# Reshaping a nanobody against a pentapeptide repeat protein

Our target is a pentapeptide repeat-containing protein from Cyanophyceae: MTAEELLKRYAAGERDFSGVDLEGVDLSGADLSGANLSRANLLAADLSGANLSRVNFTYAKLSLAKFIGATLEDANVAETSVVGTSFENANLRGVSGSFGHAHGCFFHNTIGRSGEIFVGPDSIEG

We start from this nanobody: QVQLVESGGGPVEAGGSLRLSCAASGRTFSLKNMAWFRQAPGKEREFLSVLNLKSGMRSIADSVKGRFTMSRDPAKITVYLQMNGLKPEDTAVYYCAANSGEFSLDLAEAEEYDDWGQGTQVTVSS

Folding the sequences together gives this model.
């Protein structure tokens, strides 16, 4: 599915995009708040600056994706794959669930679930 | 089976600095995360900062960002809390905590920690 097709359907009121293939798409700055993207393939997608509040990402593939400056407030990130994913300046306040597989993520000035600020190395996997 | 011993507390004038230390001993090979909390009289325990011992990843509560910095001794299982610009509102018992769980978005919650120190009092006078 192309970014243009997704955004057209979203603007028409559609919210269920579970399992869609969005690998490598440019969705930067998009408003997808409240969408169901469970099990979606977002490998290497650009979601920088996007409004992803309350999005359902459960079981989504988010590896190599960019969430730079995005808001994910109250999103569900349970069982997501986040290998090499960037969350620089992202807002994860209130997110539910935990990453299913995480390695090499970039955190800098990232707001965590409880409002804490992530600082230090780029990886959360030891 | 892990013992945590805090030190470095005491009285300090507003605007002053303190450095707290927490030394871990015993069966420390399983430890993965160490954290600082504080508790003022009549208040719930408040998360301040956590450090993953392997990756060096940290998070810090927004309320103390810019004033408090957590670090570790690379040679031993000891973590520090550098506290600058202290205010009367920082008066509390400061606790060190540790766990052997995987790094997660829940590490700001006191319930995630299995091992706790006895606490060290910090009293900030106006």
């Amino acid at each position: 599915m192309t970014a243009e097709e997704l955004l057209k359907r979203y603007a028409a009121g559609e919210r269920d995009f579970s399992g869609v293939d969005l690998e490598g798409v440019d969705l930067s700055g998009a408003d997808l708040s409240g969408a169901n993207l469970s099990r979606a393939n977002l490998l290497a997608a650009d979601l920088s600056g996007a409004n992803l509040s309350r999005v359902n990402f459960t079981y989504a593939k988010l590896s190599l994706a960019k969430f730079i400056g995005a808001t994910l407030e109250d999103a569900n990130v349970a069982e997501t794959s986040v290998v090499g994913t960037s969350f620089e300046n992202a807002n994860l306040r209130g997110v539910s669930g935990s990453f299913g597989h995480a390695h090499g993520c970039f955190f800098h000035n990232t707001i965590g679930r409880s409002g804490e600020i992530f600082v230090g190395p780029d990886s959360i996997e030891g | 089976q892990v013992q945590l011993v805090e030190s470095g507390g005491g009285p300090v004038e507003a605007g002053g600095s303190l450095r707290l230390s927490c030394a871990a001993s015993g069966r420390t090979f399983s430890l993965k995360n160490m954290a600082w909390f504080r508790q003022a009289p009549g208040k719930e325990r408040e998360f301040l900062s956590v450090l993953n011992l392997k990756s060096g990843m940290r998070s810090i509560a927004d309320s103390v960002k810019g004033r408090f910095t957590m670090s570790r001794d690379p040679a031993k299982i000891t973590v520090y809390l550098q506290m600058n610009g202290l205010k009367p509102e920082d008066t509390a018992v400061y606790y060190c905590a540790a766990n052997s769980g995987e790094f997660s978005l829940d590490l700001a919650e006191a319930e995630e920690y299995d091992d706790w120190g006895q606490g060290t009092q910090v009293t900030v006078s106006s």

The site lies toward the target's C-terminus, where a strand running from G115 to F118 sits among loops bearing F99, F107, R113 and I124. Numbering is sequential along each chain, with no antibody scheme. Every structure and outcome here is a computer prediction, and none comes from an experiment.

Each round makes substitutions in the incumbent, the best nanobody so far.

## Round 1: G to A at position 56, R to L at 58, L to S at 105, E to T at 109

In CDR2, G56 grazes target P121, and R58 pairs backbones with target V119. In CDR3, L105 rests on target F99 and R113, while E109 hydrogen-bonds to target S114.

Predicted binding is far weaker, and no reliable pose emerges. Serine probably leaves F99 poorly covered, though any of the substitutions could contribute.

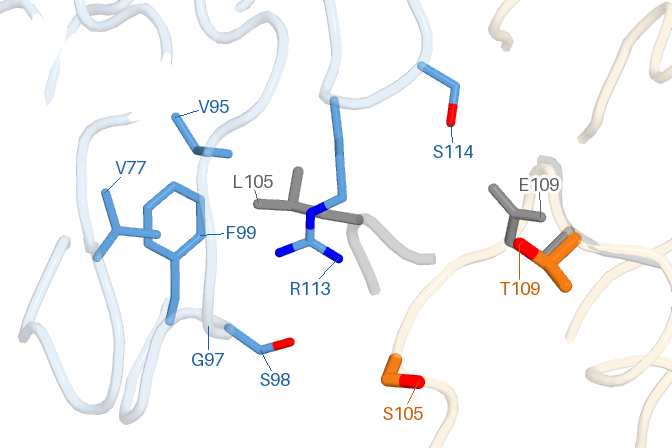
L to S at 105 and E to T at 109, overlaid on the earlier pose near target F99, R113 and S114, with old side chains gray, new ones orange and target residues blue. Only one of the repeated predictions is pictured each time, with dashes for its possible hydrogen bonds; the text counts only contacts that most of the models share.

## Round 2: G to Y at position 56, M to D at 57, L to F at 105

Alongside G56 and L105, we change M57, which lies against target F107, F118 and S123.

The result is a large predicted loss, with the placement uncertain. Aspartate may be costly to bury beside two aromatic rings.

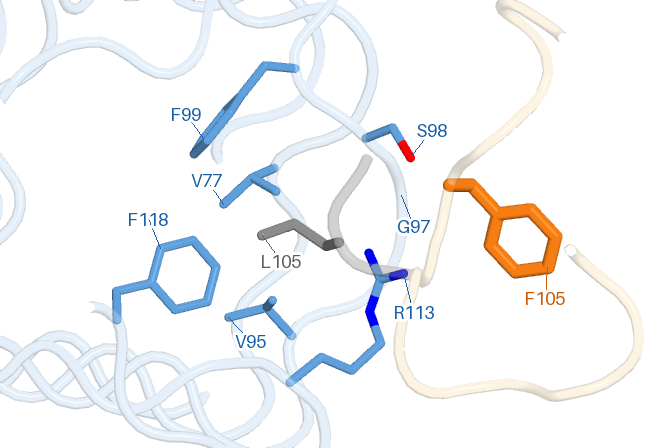
L to F at 105, overlaid on the earlier pose near target V95, F99 and R113.

## Round 3: R to Q at position 58, S to L at 59, D to L at 106, E to N at 109

R58 meets target V119, and E109 meets target S114. S59 sits against target E116 and F118, and D106 forms a salt bridge with target R113.

This variant badly underperforms in silico and finds no convincing pose. Leucine cannot keep the salt bridge, and at 59 it may crowd the strand.

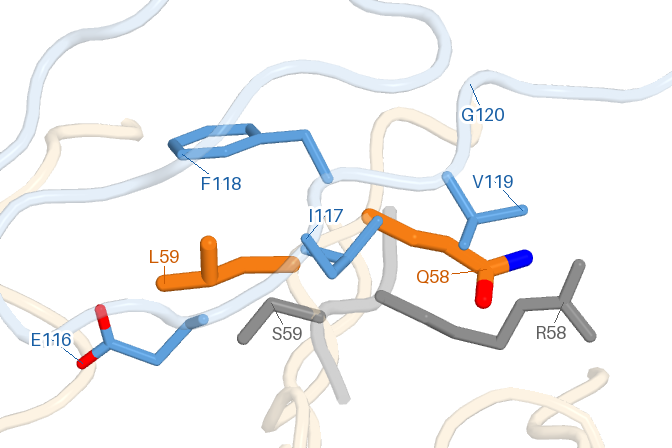
S to L at 59 and R to Q at 58, beside target E116 through G120.

## Round 4: R to Y at position 58, L to Y at 105

Tyrosines replace the residues touching target V119 and the target's F99 and R113.

Predicted binding is plainly weaker, without a dependable pose. Backbone pairing needs no particular side chain, so the trouble may lie in how the rings fit.

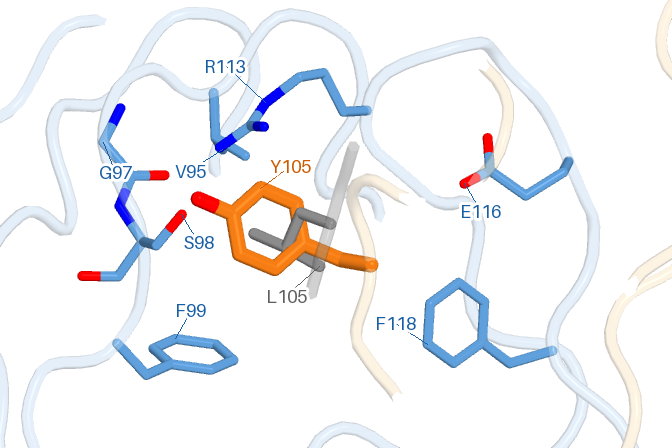
L to Y at 105, overlaid on the earlier pose near target F99 and R113.

## Round 5: K to N at position 54, L to H at 105, E to L at 109

K54 has no lasting contact, whereas L105 covers target F99 and E109 bonds to target S114.

We get a large predicted loss and an unresolved placement. Polar histidine may be a poor stand-in for leucine.

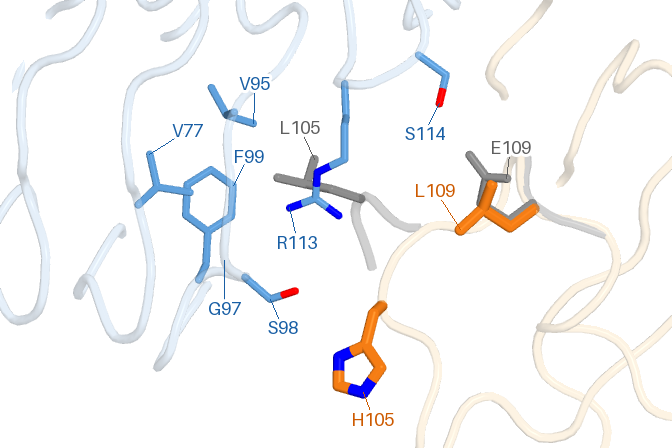
L to H at 105 and E to L at 109, overlaid on the earlier pose near target F99, R113 and S114.

## Round 6: S to G at position 55, S to R at 59, F to A at 103, L to Y at 105

S55 brushes target P121 and S123, and F103 leans on target F118 and I124. S59 and L105 touch the target's strand and F99, respectively.

Predicted binding is much weaker, and the pose is unsettled. Alanine gives up hydrophobic surface, while arginine and tyrosine may be too bulky.

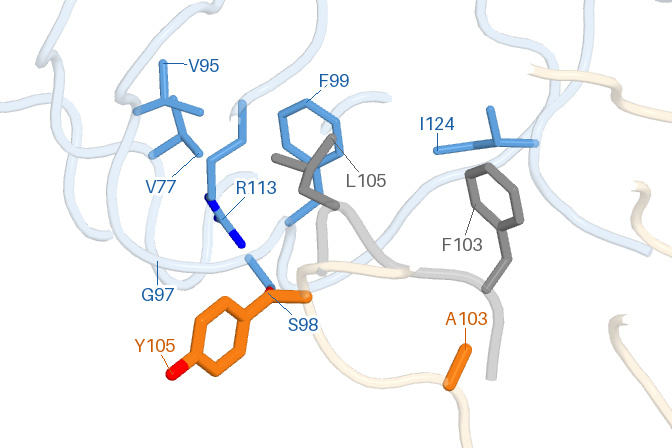
L to Y at 105 and F to A at 103, overlaid on the earlier pose near target F99, R113 and I124.

## Round 7: G to K at position 56, E to D at 102

G56 only skims target P121, and E102 holds no stable contact.

The pair outperforms the starting design in silico and is carried forward. Neither new residue steadily touches the target, but binder F103 now reaches target F99. The effect may be indirect, through loop shape.

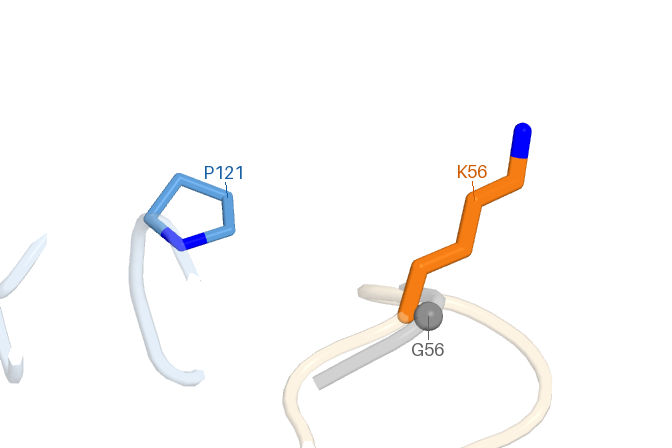
G to K at 56, with target P121.

## Round 8: S to Y at position 59, L to W at 105, D to Y at 106

S59 adjoins target E116 and F118, L105 covers target F99, and D106 pairs with target R113.

A large predicted loss follows, with no trustworthy pose. The rings probably overfill the interface, and the salt bridge is forfeited.

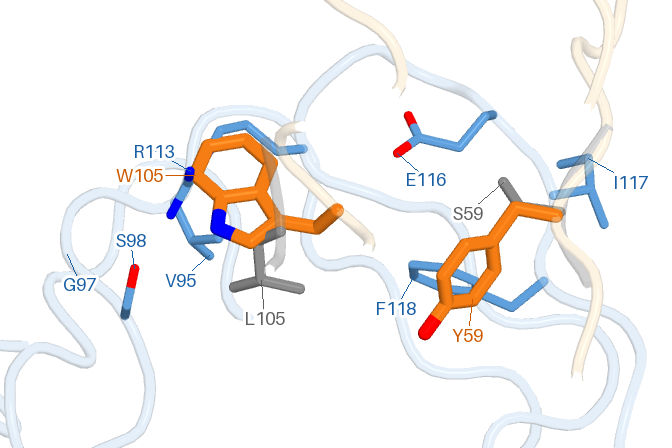
L to W at 105 and S to Y at 59, overlaid on the earlier pose near target R113, E116 and F118.

## Round 9: F to D at position 103, S to I at 104, A to P at 110

In the incumbent, F103 contacts target F99, F107 and F118. S104 and A110 make no regular contact.

This is a predicted gain, and we keep all three substitutions. D103 hydrogen-bonds to target S98, and I104 settles against target F107, F118 and I124. Binder L105 adds target V95, while P110 stays clear. Branched, nonpolar isoleucine appears to take over the hydrophobic job from its neighbor, though we cannot apportion the credit.

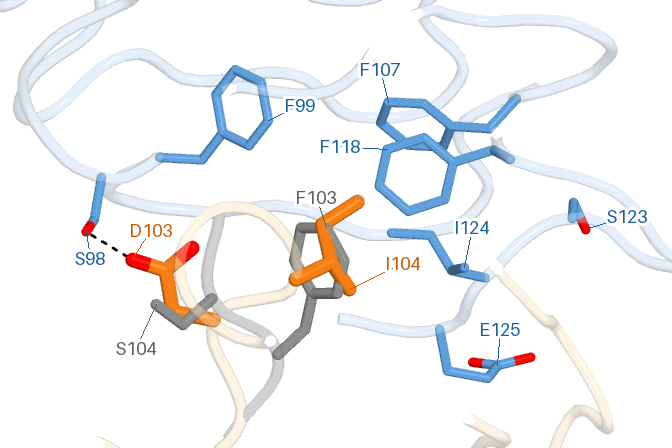
F to D at 103 and S to I at 104, with target S98, F107, F118 and I124.

## Round 10: F to S at position 29, G to R at 101, E to L at 109

Of these residues, only E109 engages the target, through its hydrogen bond to S114.

Predicted binding is essentially unchanged, so the incumbent stays. S29 and R101 make no lasting contact, and L109 just brushes target S114. That hydrogen bond seems dispensable.

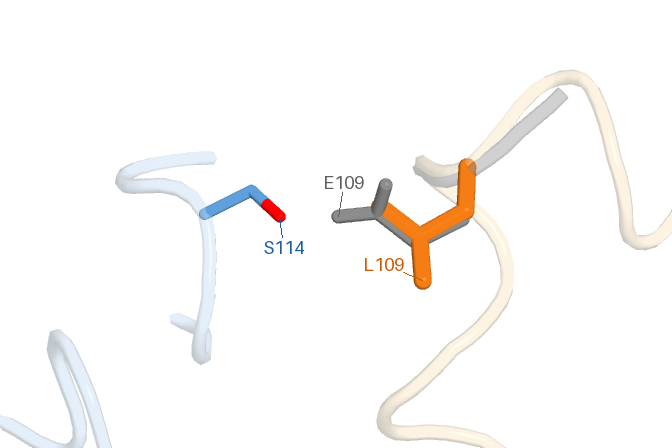
E to L at 109, with target S114.

## Round 11: F to S at position 29, G to R at 101, A to P at 108

F29 and G101 have no steady partners, and A108 lightly touches target S114 and E116.

The variant underperforms by a wide margin in silico, and its placement is unclear. Proline restricts the backbone and might distort CDR3 in this setting.

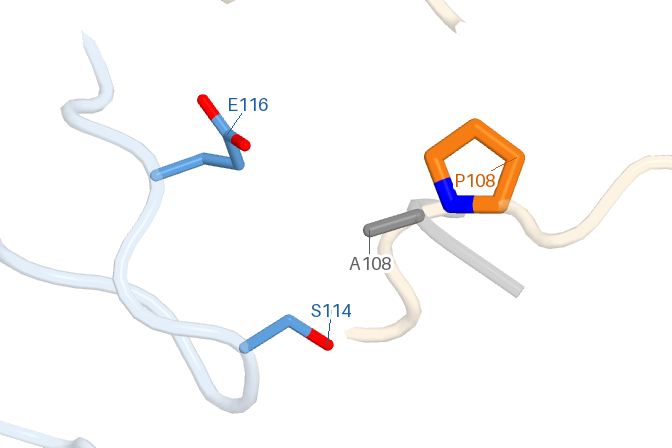
A to P at 108, with target S114 and E116.

## Round 12: F to S at position 29, A to P at 108

Now G101 stays, and we change only noncontacting F29 and A108, at the edge of target S114 and E116.

Again the predicted loss is large and the pose uncertain. Arginine at 101 is therefore not needed for the drop.

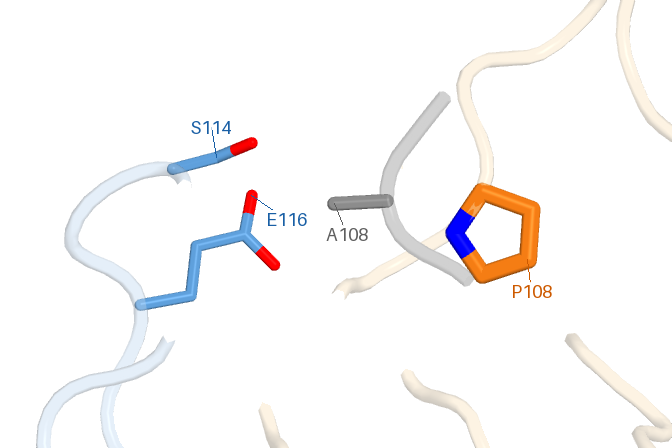
A to P at 108, beside target S114 and E116.

## Round 13: F to S at position 29, D to H at 103, A to P at 108, E to L at 109

To that same pair we add substitutions at D103 and E109, which hydrogen-bond to target S98 and S114, respectively.

Predicted binding is stronger, and this becomes the incumbent. S29, H103 and L109 make no steady contact, but P108 nestles against target S114 and E116. Binder I104 picks up target F99, and L105 regains target R113. Compared with round 12, H103, L109 or both turn the outcome around, perhaps by letting the loop accommodate proline.

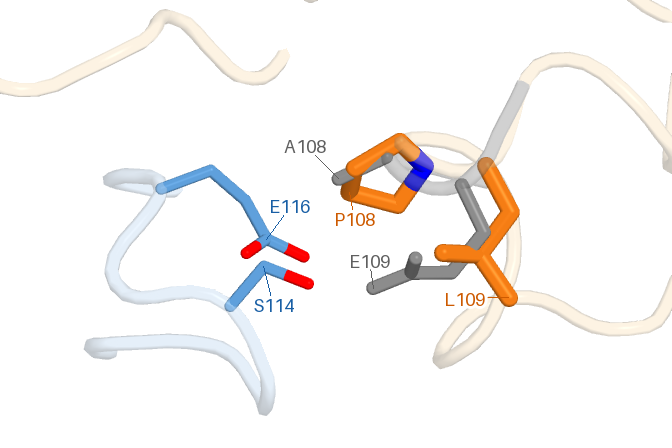
A to P at 108 and E to L at 109, with target S114 and E116.

## Round 14: D to S at position 102, L to R at 105

D102 grazes target G126, and L105 lies on target F99 and R113.

We see a steep predicted loss and no credible pose. Arginine would bring positive charge next to target R113, a plausible source of repulsion.

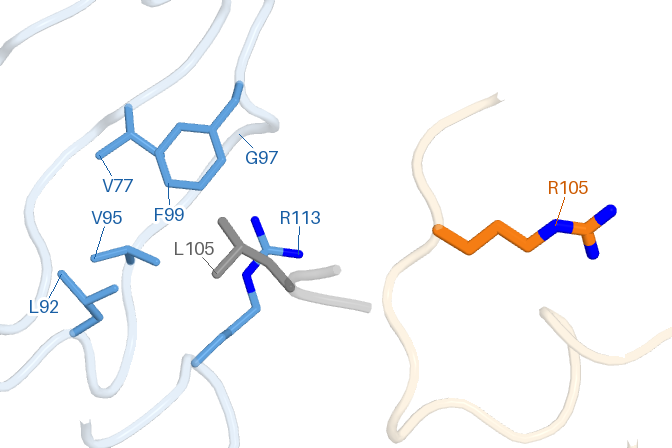
L to R at 105, overlaid on the earlier pose near target V95, F99 and R113.

## Round 15: S to M at position 55, D to N at 102, P to F at 108

S55 rests on target E125, D102 skims target G126, and P108 meets target S114 and E116.

Predicted binding is far weaker. M55 shifts to target S123, and N102 hydrogen-bonds to the backbone of target E125. F108 adds target R113, while binder L105 loses it. The ring may displace the leucine, at a cost the new contacts do not repay.

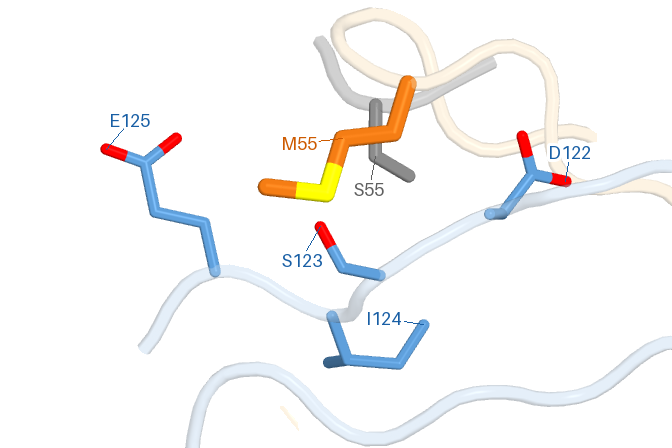
S to M at 55, with target S123, I124 and E125.

## Round 16: S to Y at position 59, L to W at 105, D to F at 106

S59 still adjoins target E116 and F118, L105 covers target F99, and D106 bridges to target R113.

The variant heavily underperforms in silico, with no firm placement. As in round 8, crowding and the missing charge pair are likely causes.

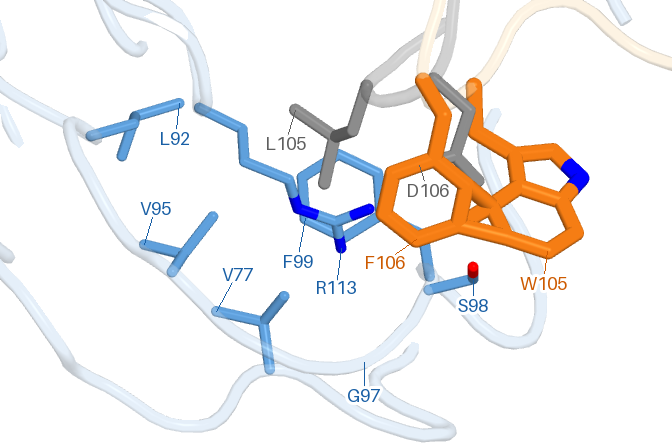
L to W at 105 and D to F at 106, overlaid on the earlier pose near target V95, F99 and R113.

## What this target wants

The best design comes from round 13 and includes the substitutions from rounds 7 and 9: QVQLVESGGGPVEAGGSLRLSCAASGRTSSLKNMAWFRQAPGKEREFLSVLNLKSKMRSIADSVKGRFTMSRDPAKITVYLQMNGLKPEDTAVYYCAANSGDHILDLPLPEEYDDWGQGTQVTVSS

Its predicted binding is far stronger than the starting design's, although the modelled interface is only moderately certain.

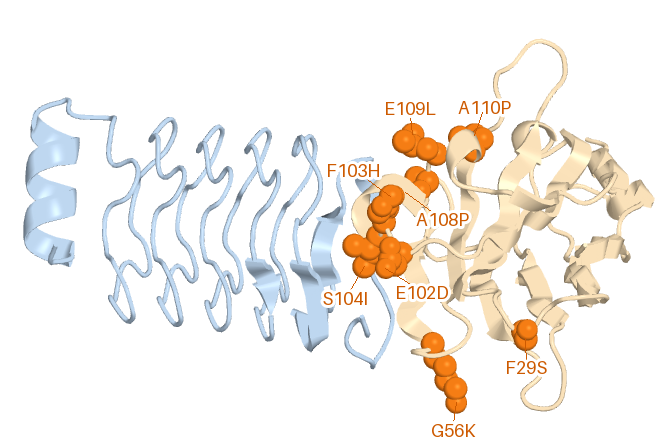
The whole final complex, with the target pale blue, the binder pale orange and side chains that differ from the start as orange spheres.

The predictions favor backbone pairing from binder R58 and I60 to target V119 and I117, flanked by framework F47 and K65, with a small serine at 59. They favor nonpolar M57 and I104 over the target's hydrophobic patch around F118 and I124, leucine at 105 against target F99, and an acid at 106 facing target R113. Proline at 108 suits target S114 and E116, but helps only in a design that also carries H103 and L109.

They argue against bulk at 59, charge at 57, losing the acid at 106, and polar or aromatic replacements at 105. Every variant that changes L105 loses in silico, but none changes it alone, so these preferences remain inferences from combinations.